A tryptophan on a helix is the landmark of this site on a condensation domain-containing protein from Actinomycetes. The binder was a nanobody, and residues are numbered sequentially along each chain, not by an antibody scheme. All structures and outcomes here reflect a computational prediction of the interface, and none was measured in a laboratory.

Target sequence: MTVQVRAGLGEGRLVTAVESVLCRHPELRGDAARCFHRVEVGDPVAATPARLAEAGDRLESEEGLLQAVWLDAGPERSGRLLLVLHEQAGVSWQTLLPELVSGWTSSA

Starting nanobody: QVQLQESGGGLVQAGGSLRLSCTTSGFIFDDSLFSWFRQAPGEEREFVGAILGGGIVIDYADSVKGRFTISRDNAKNTFYLQMNSLKTEDTAVYYCAAEEPLVLGYREPESYKYWGQGTQVTVSS

In silico complex, binder last:
Amino acid sequence: MTVQVRAGLGEGRLVTAVESVLCRHPELRGDAARCFHRVEVGDPVAATPARLAEAGDRLESEEGLLQAVWLDAGPERSGRLLLVLHEQAGVSWQTLLPELVSGWTSSA
Amino acid sequence: QVQLQESGGGLVQAGGSLRLSCTTSGFIFDDSLFSWFRQAPGEEREFVGAILGGGIVIDYADSVKGRFTISRDNAKNTFYLQMNSLKTEDTAVYYCAAEEPLVLGYREPESYKYWGQGTQVTVSS
């Protein structure tokens, strides 16, 4: 699952949203420190396949059932948030995704 | 690359139902964002609801929650707005819009690159 992140949104709001989802869904068995990763990139689109693969590997080797990878293209460019959910999480994107993105607006 | 065309608009009595369709001409991915907006005369475009290409409903506007349902066909080139219990205040031009991928400002018209031409829905009392 890929989400566009507008320039200037900032890491803090992304981490807070991930923390909120983890708090509401303890079955995901994670915390933001293990679940959320920031990667500085020149091209978020080109970086996506490799970073999805790394997130998938972490899901198979670590306890948590959610991975969130922010591909950060700097303060002036749009980035990407990669969201990967383990098949055994017992909760679906239909539940998680609206909770993660709902009420999120750029300053308007 | 994506071309959108709405259909299914018309005149309907209050309390009635109507189904709008939005047909797409481009590739559809599971994380493609599709939304319905509406615009009454003299007003700004108003968010109605959003769905992903994979079929996940993201959100509905409070004014339509419980009455409108967004869905998508298995052929992956059409998505629908089922409108039930229509009210006169639902009278508007309805637009479908698209963006790739899902964007965190999905309620804002400015977040969408692709738009249909609109279809008129008129609800009479």

Each mutant was made from, and compared with, the best design so far, called the parent.

## Mutant 1: position 55

Glutamine in place of Gly55, in CDR2, made no appreciable difference in silico. Neither this mutant nor the starting nanobody could be placed reliably on the target, and the start remained the parent.

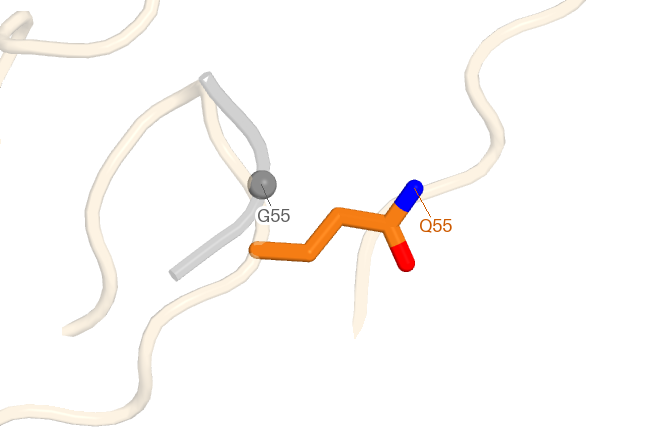
Glutamine (orange) in place of Gly55 (gray), with no target residue (blue in close-ups) near enough to appear. In every panel, a dashed line is a polar contact in that particular model; the description keeps to bonds found in a majority of the models.

## Mutant 2: positions 100, 104 and 111

With aspartate in place of Glu100, phenylalanine in place of Leu104 and aspartate in place of Ser111, all in CDR3, the nanobody underperformed its parent. Its position remained uncertain, so no contacts could explain the decline.

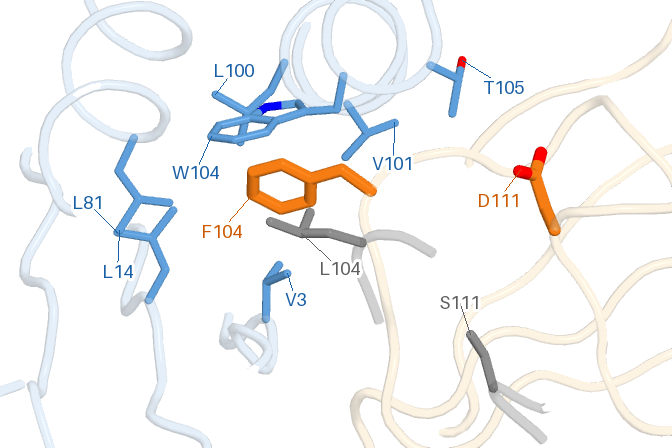
Phenylalanine in place of Leu104 and aspartate in place of Ser111, with target Val3, Leu100 and Trp104.

## Mutant 3: position 106

Proline in place of Tyr106, in CDR3, underperformed in silico. Proline restricts a loop's backbone, but without a dependable model of the complex the cause stayed unknown.

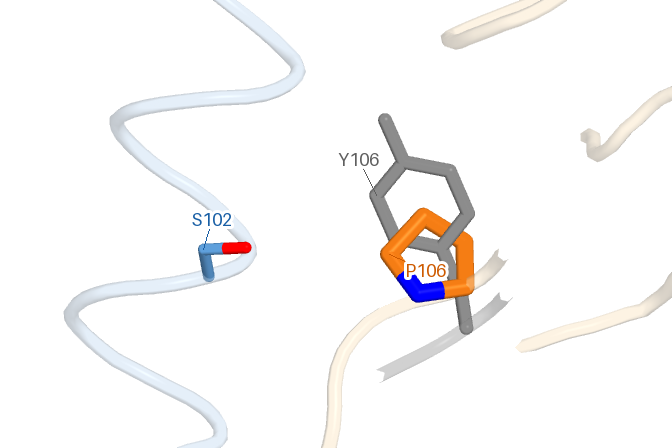
Proline in place of Tyr106, with target Ser102 and the old binder overlaid on the new pose.

## Mutant 4: positions 58, 101 and 103

Leucine in place of Ile58, glutamate in place of Pro101 and threonine in place of Val103 together outperformed the start, and this mutant became the parent. A defined interface emerged. In CDR2, Leu58 lay against the hydrophobic helix residues Leu97 and Val101 of the target. In CDR3, Glu101 formed a salt bridge with target Arg80, and Thr103 rested on target Gln4, in a strand. No single mutation could be credited.

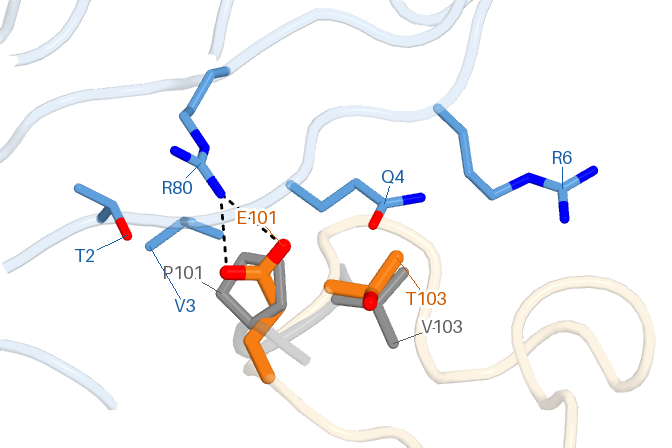
Glutamate in place of Pro101 and threonine in place of Val103, with target Gln4 and Arg80.

## Mutant 5: position 105

Aspartate in place of Gly105, in CDR3, outperformed the parent in silico and was carried forward. Glycine had only grazed Arg6, in a target loop, whereas aspartate packed against it and formed a salt bridge. Added side-chain contact, complementary charge or both probably accounted for the gain.

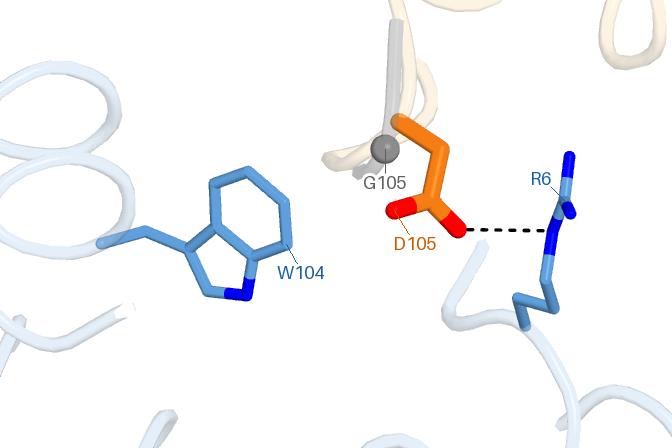
Aspartate in place of Gly105, with target Arg6 and Trp104.

## Mutant 6: positions 58, 105 and 106

The combination of tryptophan in place of Leu58, asparagine in place of Asp105 and asparagine in place of Tyr106 underperformed by a wide margin. The parent's residues had touched target Leu97, Arg6 and Val101, respectively, but the mutant had no credible placement. Crowding at position 58, lost charge and lost aromatic packing were all possible causes.

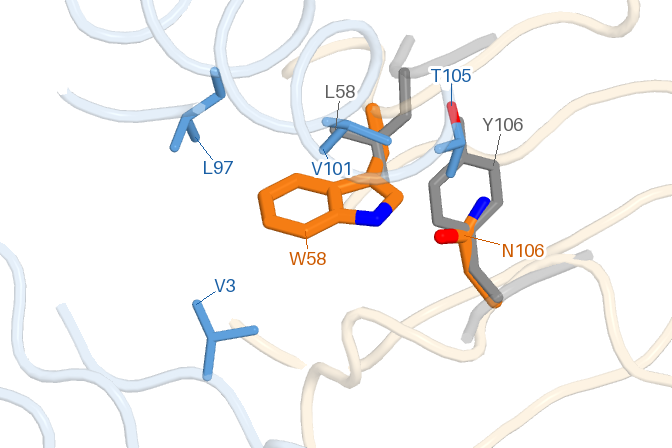
Tryptophan in place of Leu58 and asparagine in place of Tyr106, with target Leu97 and Val101.

## Mutant 7: position 100

Aspartate in place of Glu100 performed on a par with the parent and was not kept. Neither side chain made lasting contact with the target, which probably explained why shortening it mattered little.

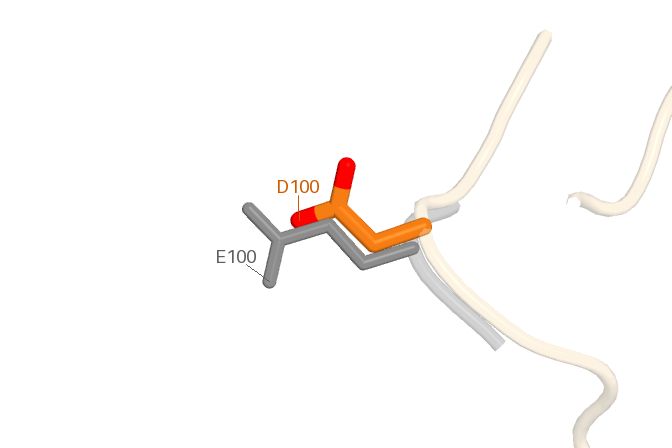
Aspartate in place of Glu100, with no target residue close enough to show.

## Mutant 8: positions 34, 103 and 105

A mutant carrying leucine in place of Phe34, proline in place of Thr103 and glycine in place of Asp105 underperformed in silico. Position 34, in CDR1, had no consistent target contact in either form. Pro103 only brushed target Gln4, and Gly105 gave up the packing and salt bridge with target Arg6. New contacts, from Leu58 to target Pro98 and from Glu101 to target Val3, did not compensate. Given mutant 5, the return to glycine probably contributed.

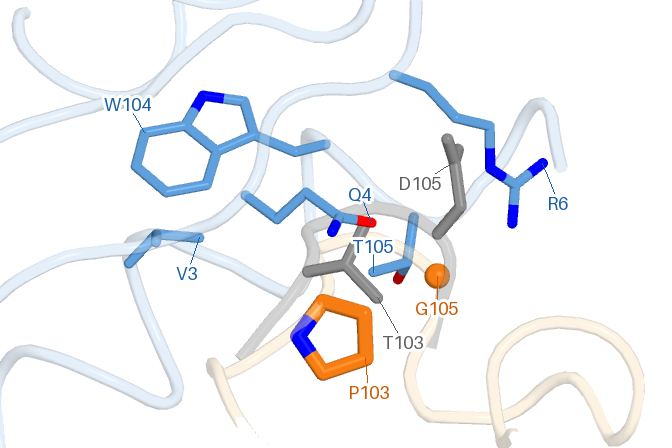
Glycine in place of Asp105 and proline in place of Thr103, with target Gln4, Arg6 and Thr105.

## Mutant 9: positions 102, 104 and 105

Valine in place of Leu102, serine in place of Leu104 and glutamine in place of Asp105 jointly underperformed the parent. Binder positions 102 and 104 kept their backbone hydrogen bonds with target Gln4, but Val102 no longer reached target Leu97. Ser104 added a hydrogen bond to that glutamine's backbone while losing target Val3 and Val5. Gln105 touched target Arg6 without a salt bridge, and Glu101 lost contact with target Thr2 and Gln4. Reduced hydrophobic packing was a plausible cause, though it was not isolated.

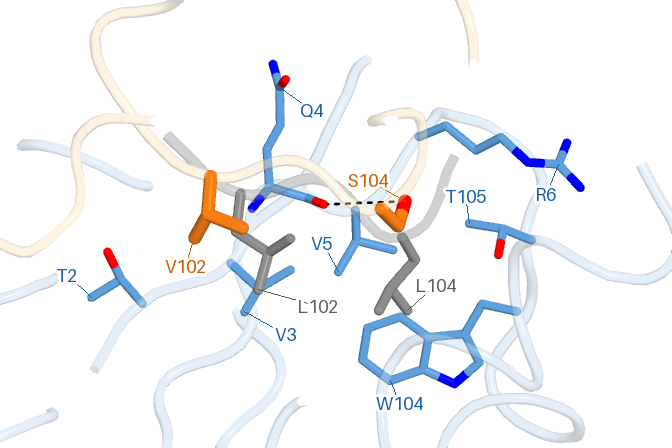
Serine in place of Leu104 and valine in place of Leu102, with target Val3, Gln4, Val5 and Trp104.

## Mutant 10: position 103

Valine in place of Thr103 left performance essentially unchanged, and threonine stayed. Both similarly shaped side chains rested on target Gln4, so the hydroxyl appeared dispensable. This reversal suggested that mutant 4 owed its gain to Leu58, Glu101 or both.

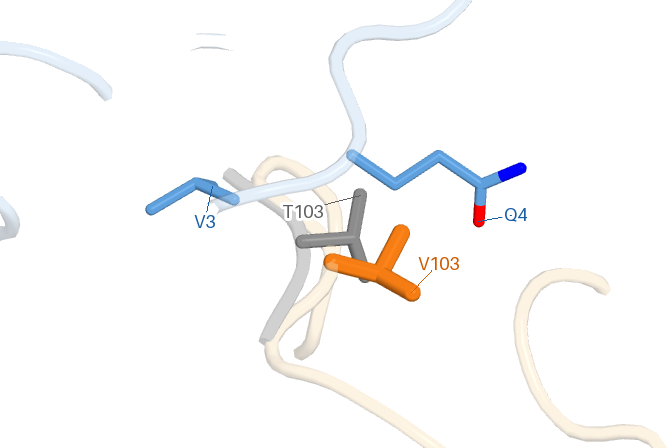
Valine in place of Thr103, with target Val3 and Gln4.

## Mutant 11: position 105

With methionine in place of Asp105, the nanobody roughly matched the parent, which was retained. Methionine lay against target Arg6 without a salt bridge. Binder Tyr106 gained a hydrogen bond to target Thr105, while Glu101 lost its own to target Thr2. A negative charge at binder position 105 therefore seemed unnecessary in this parent.

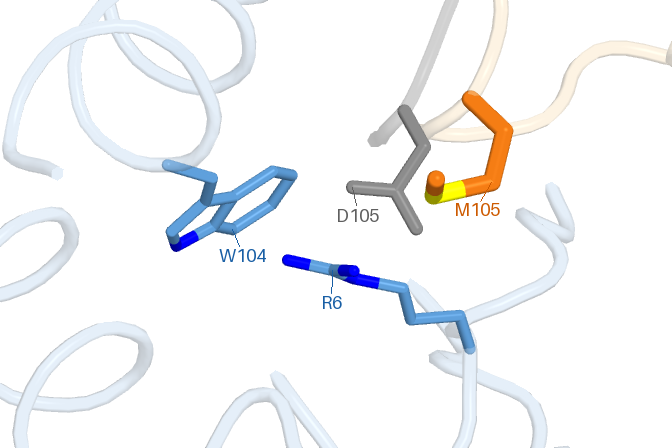
Methionine in place of Asp105, with target Arg6 and Trp104.

## Mutant 12: positions 56, 102 and 105

Valine in place of Ile56, phenylalanine in place of Leu102 and threonine in place of Asp105 came out level with the parent and were not adopted. In CDR2, Val56 still touched target Trp93 and Gln94 but exchanged target Pro98 for Leu97. Phe102 preserved leucine's contacts and also reached target Met1 and Val101. Thr105 met target Arg6 without pairing charges, and Glu101 lost its hydrogen bond to target Thr2. Gains and losses may have cancelled.

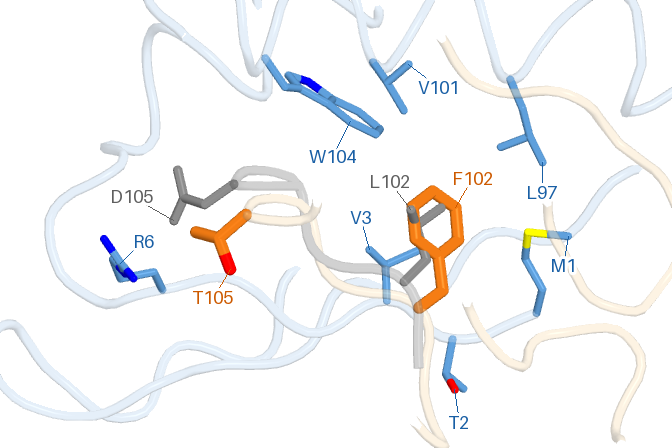
Phenylalanine in place of Leu102 and threonine in place of Asp105, with target Met1, Val3, Arg6, Leu97 and Val101.

## Mutant 13: position 102

Aspartate in place of Leu102 underperformed severely in silico. Leucine had contacted target Val3 and Leu97, spanning strand and helix, while its backbone bonded to target Gln4. With aspartate, the complex could no longer be modelled reliably, probably because burying a charge against these nonpolar residues is costly.

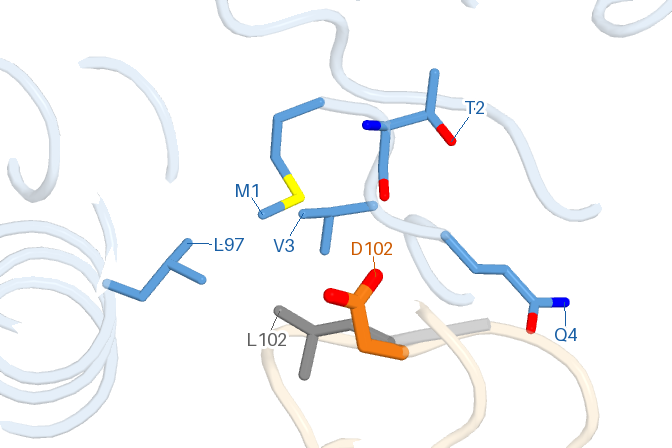
Aspartate in place of Leu102, with target Val3, Gln4 and Leu97.

## Mutant 14: position 106

Leucine in place of Tyr106 far outperformed the parent in silico and was carried forward. Both side chains contacted target Val101, so the contact changes lay elsewhere. Binder Asp59 now touched target Val101, Leu104 reached target Leu100, and Asp105 formed a hydrogen bond with target Trp104. The hydrogen bond from Glu101 to target Thr2 disappeared, as did the backbone bond from Leu104 to target Gln4. The smaller aliphatic side chain may have let the nanobody settle more closely against the helix.

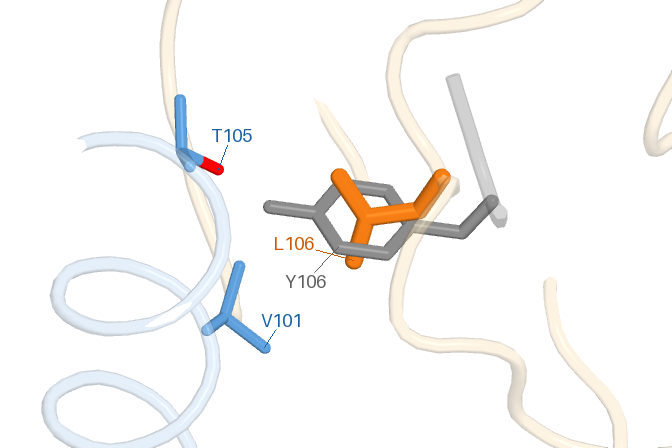
Leucine in place of Tyr106, with target Val101 and Thr105.

## Mutant 15: positions 99, 101 and 106

Asparagine in place of Glu99, tryptophan in place of Glu101 and valine in place of Leu106 produced no clear change, and the parent stood. Asn99 skimmed target Gln4, where glutamate had made no stable contact. Trp101 traded the salt bridge with target Arg80 for packing against target Gln4. Val106 still met target Val101, although binder Asp59 no longer did. The salt bridge thus appeared replaceable, at least in this combination.

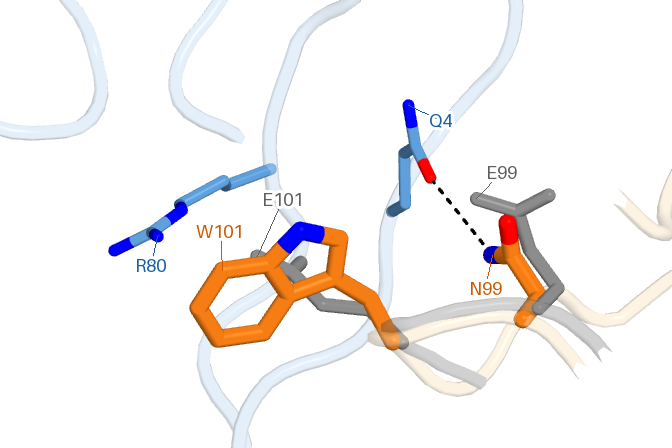
Tryptophan in place of Glu101 and asparagine in place of Glu99, with target Gln4 and Arg80.

## Mutant 16: position 105

Valine in place of Asp105 underperformed in silico. Valine touched target Arg6 and Leu9 but lost aspartate's salt bridge, along with its packing and hydrogen bond to target Trp104. Binder Glu108 paired with target Arg6 instead, without restoring performance. Because methionine and threonine had been tolerated in the earlier parent, the loss of the newer contacts with target Trp104 may have mattered more than charge alone.

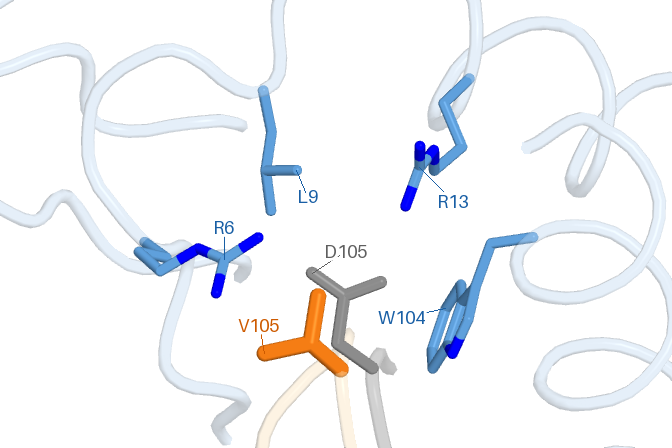
Valine in place of Asp105, with target Arg6, Leu9 and Trp104.

## The final design and the site's preferences

Mutant 14 was the best design overall and far outperformed the start in silico. It carried Leu58, Glu101, Thr103, Asp105 and Leu106, and its interface was predicted with confidence.

Final nanobody: QVQLQESGGGLVQAGGSLRLSCTTSGFIFDDSLFSWFRQAPGEEREFVGAILGGGIVLDYADSVKGRFTISRDNAKNTFYLQMNSLKTEDTAVYYCAAEEELTLDLREPESYKYWGQGTQVTVSS

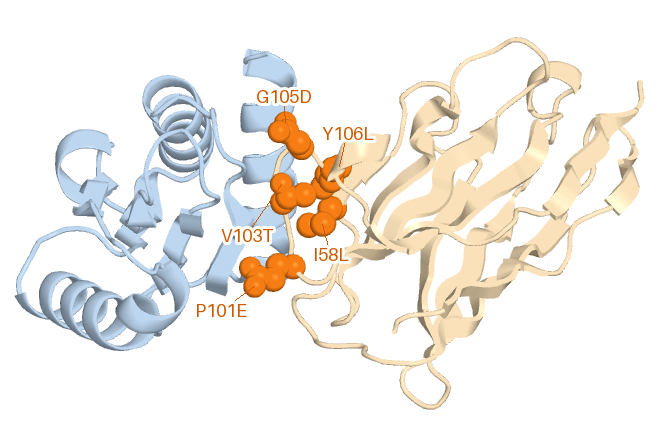
The final complex, with the target pale blue, the binder pale orange and side chains that differ from the start as orange spheres.

The predictions favored hydrophobic coverage of the target's helical face and neighboring strand. In CDR2, Ile56 covered target Trp93, Gln94 and Pro98, and Leu58 covered target Leu97 and Val101. In CDR3, position 102 called for a sizeable nonpolar side chain against target Val3 and Leu97, with its backbone bonded to target Gln4. Leucine served, as did phenylalanine in one combination. Binder Leu104 lay against target Val3, Leu100 and Trp104, and at position 106 leucine was strongly preferred to tyrosine against target Val101.

Around this core, the predictions favored aspartate at binder position 105, where it engaged target Arg6 and Trp104. Binder Glu101 paired with target Arg80 but appeared replaceable, and position 103 accepted threonine or valine. The clearest things to avoid were aspartate at 102, glycine or valine at 105 and, in the starting nanobody, proline at 106. Tryptophan at 58, serine or phenylalanine at 104 and asparagine at 106 also appeared in mutants that underperformed, but only alongside other mutations.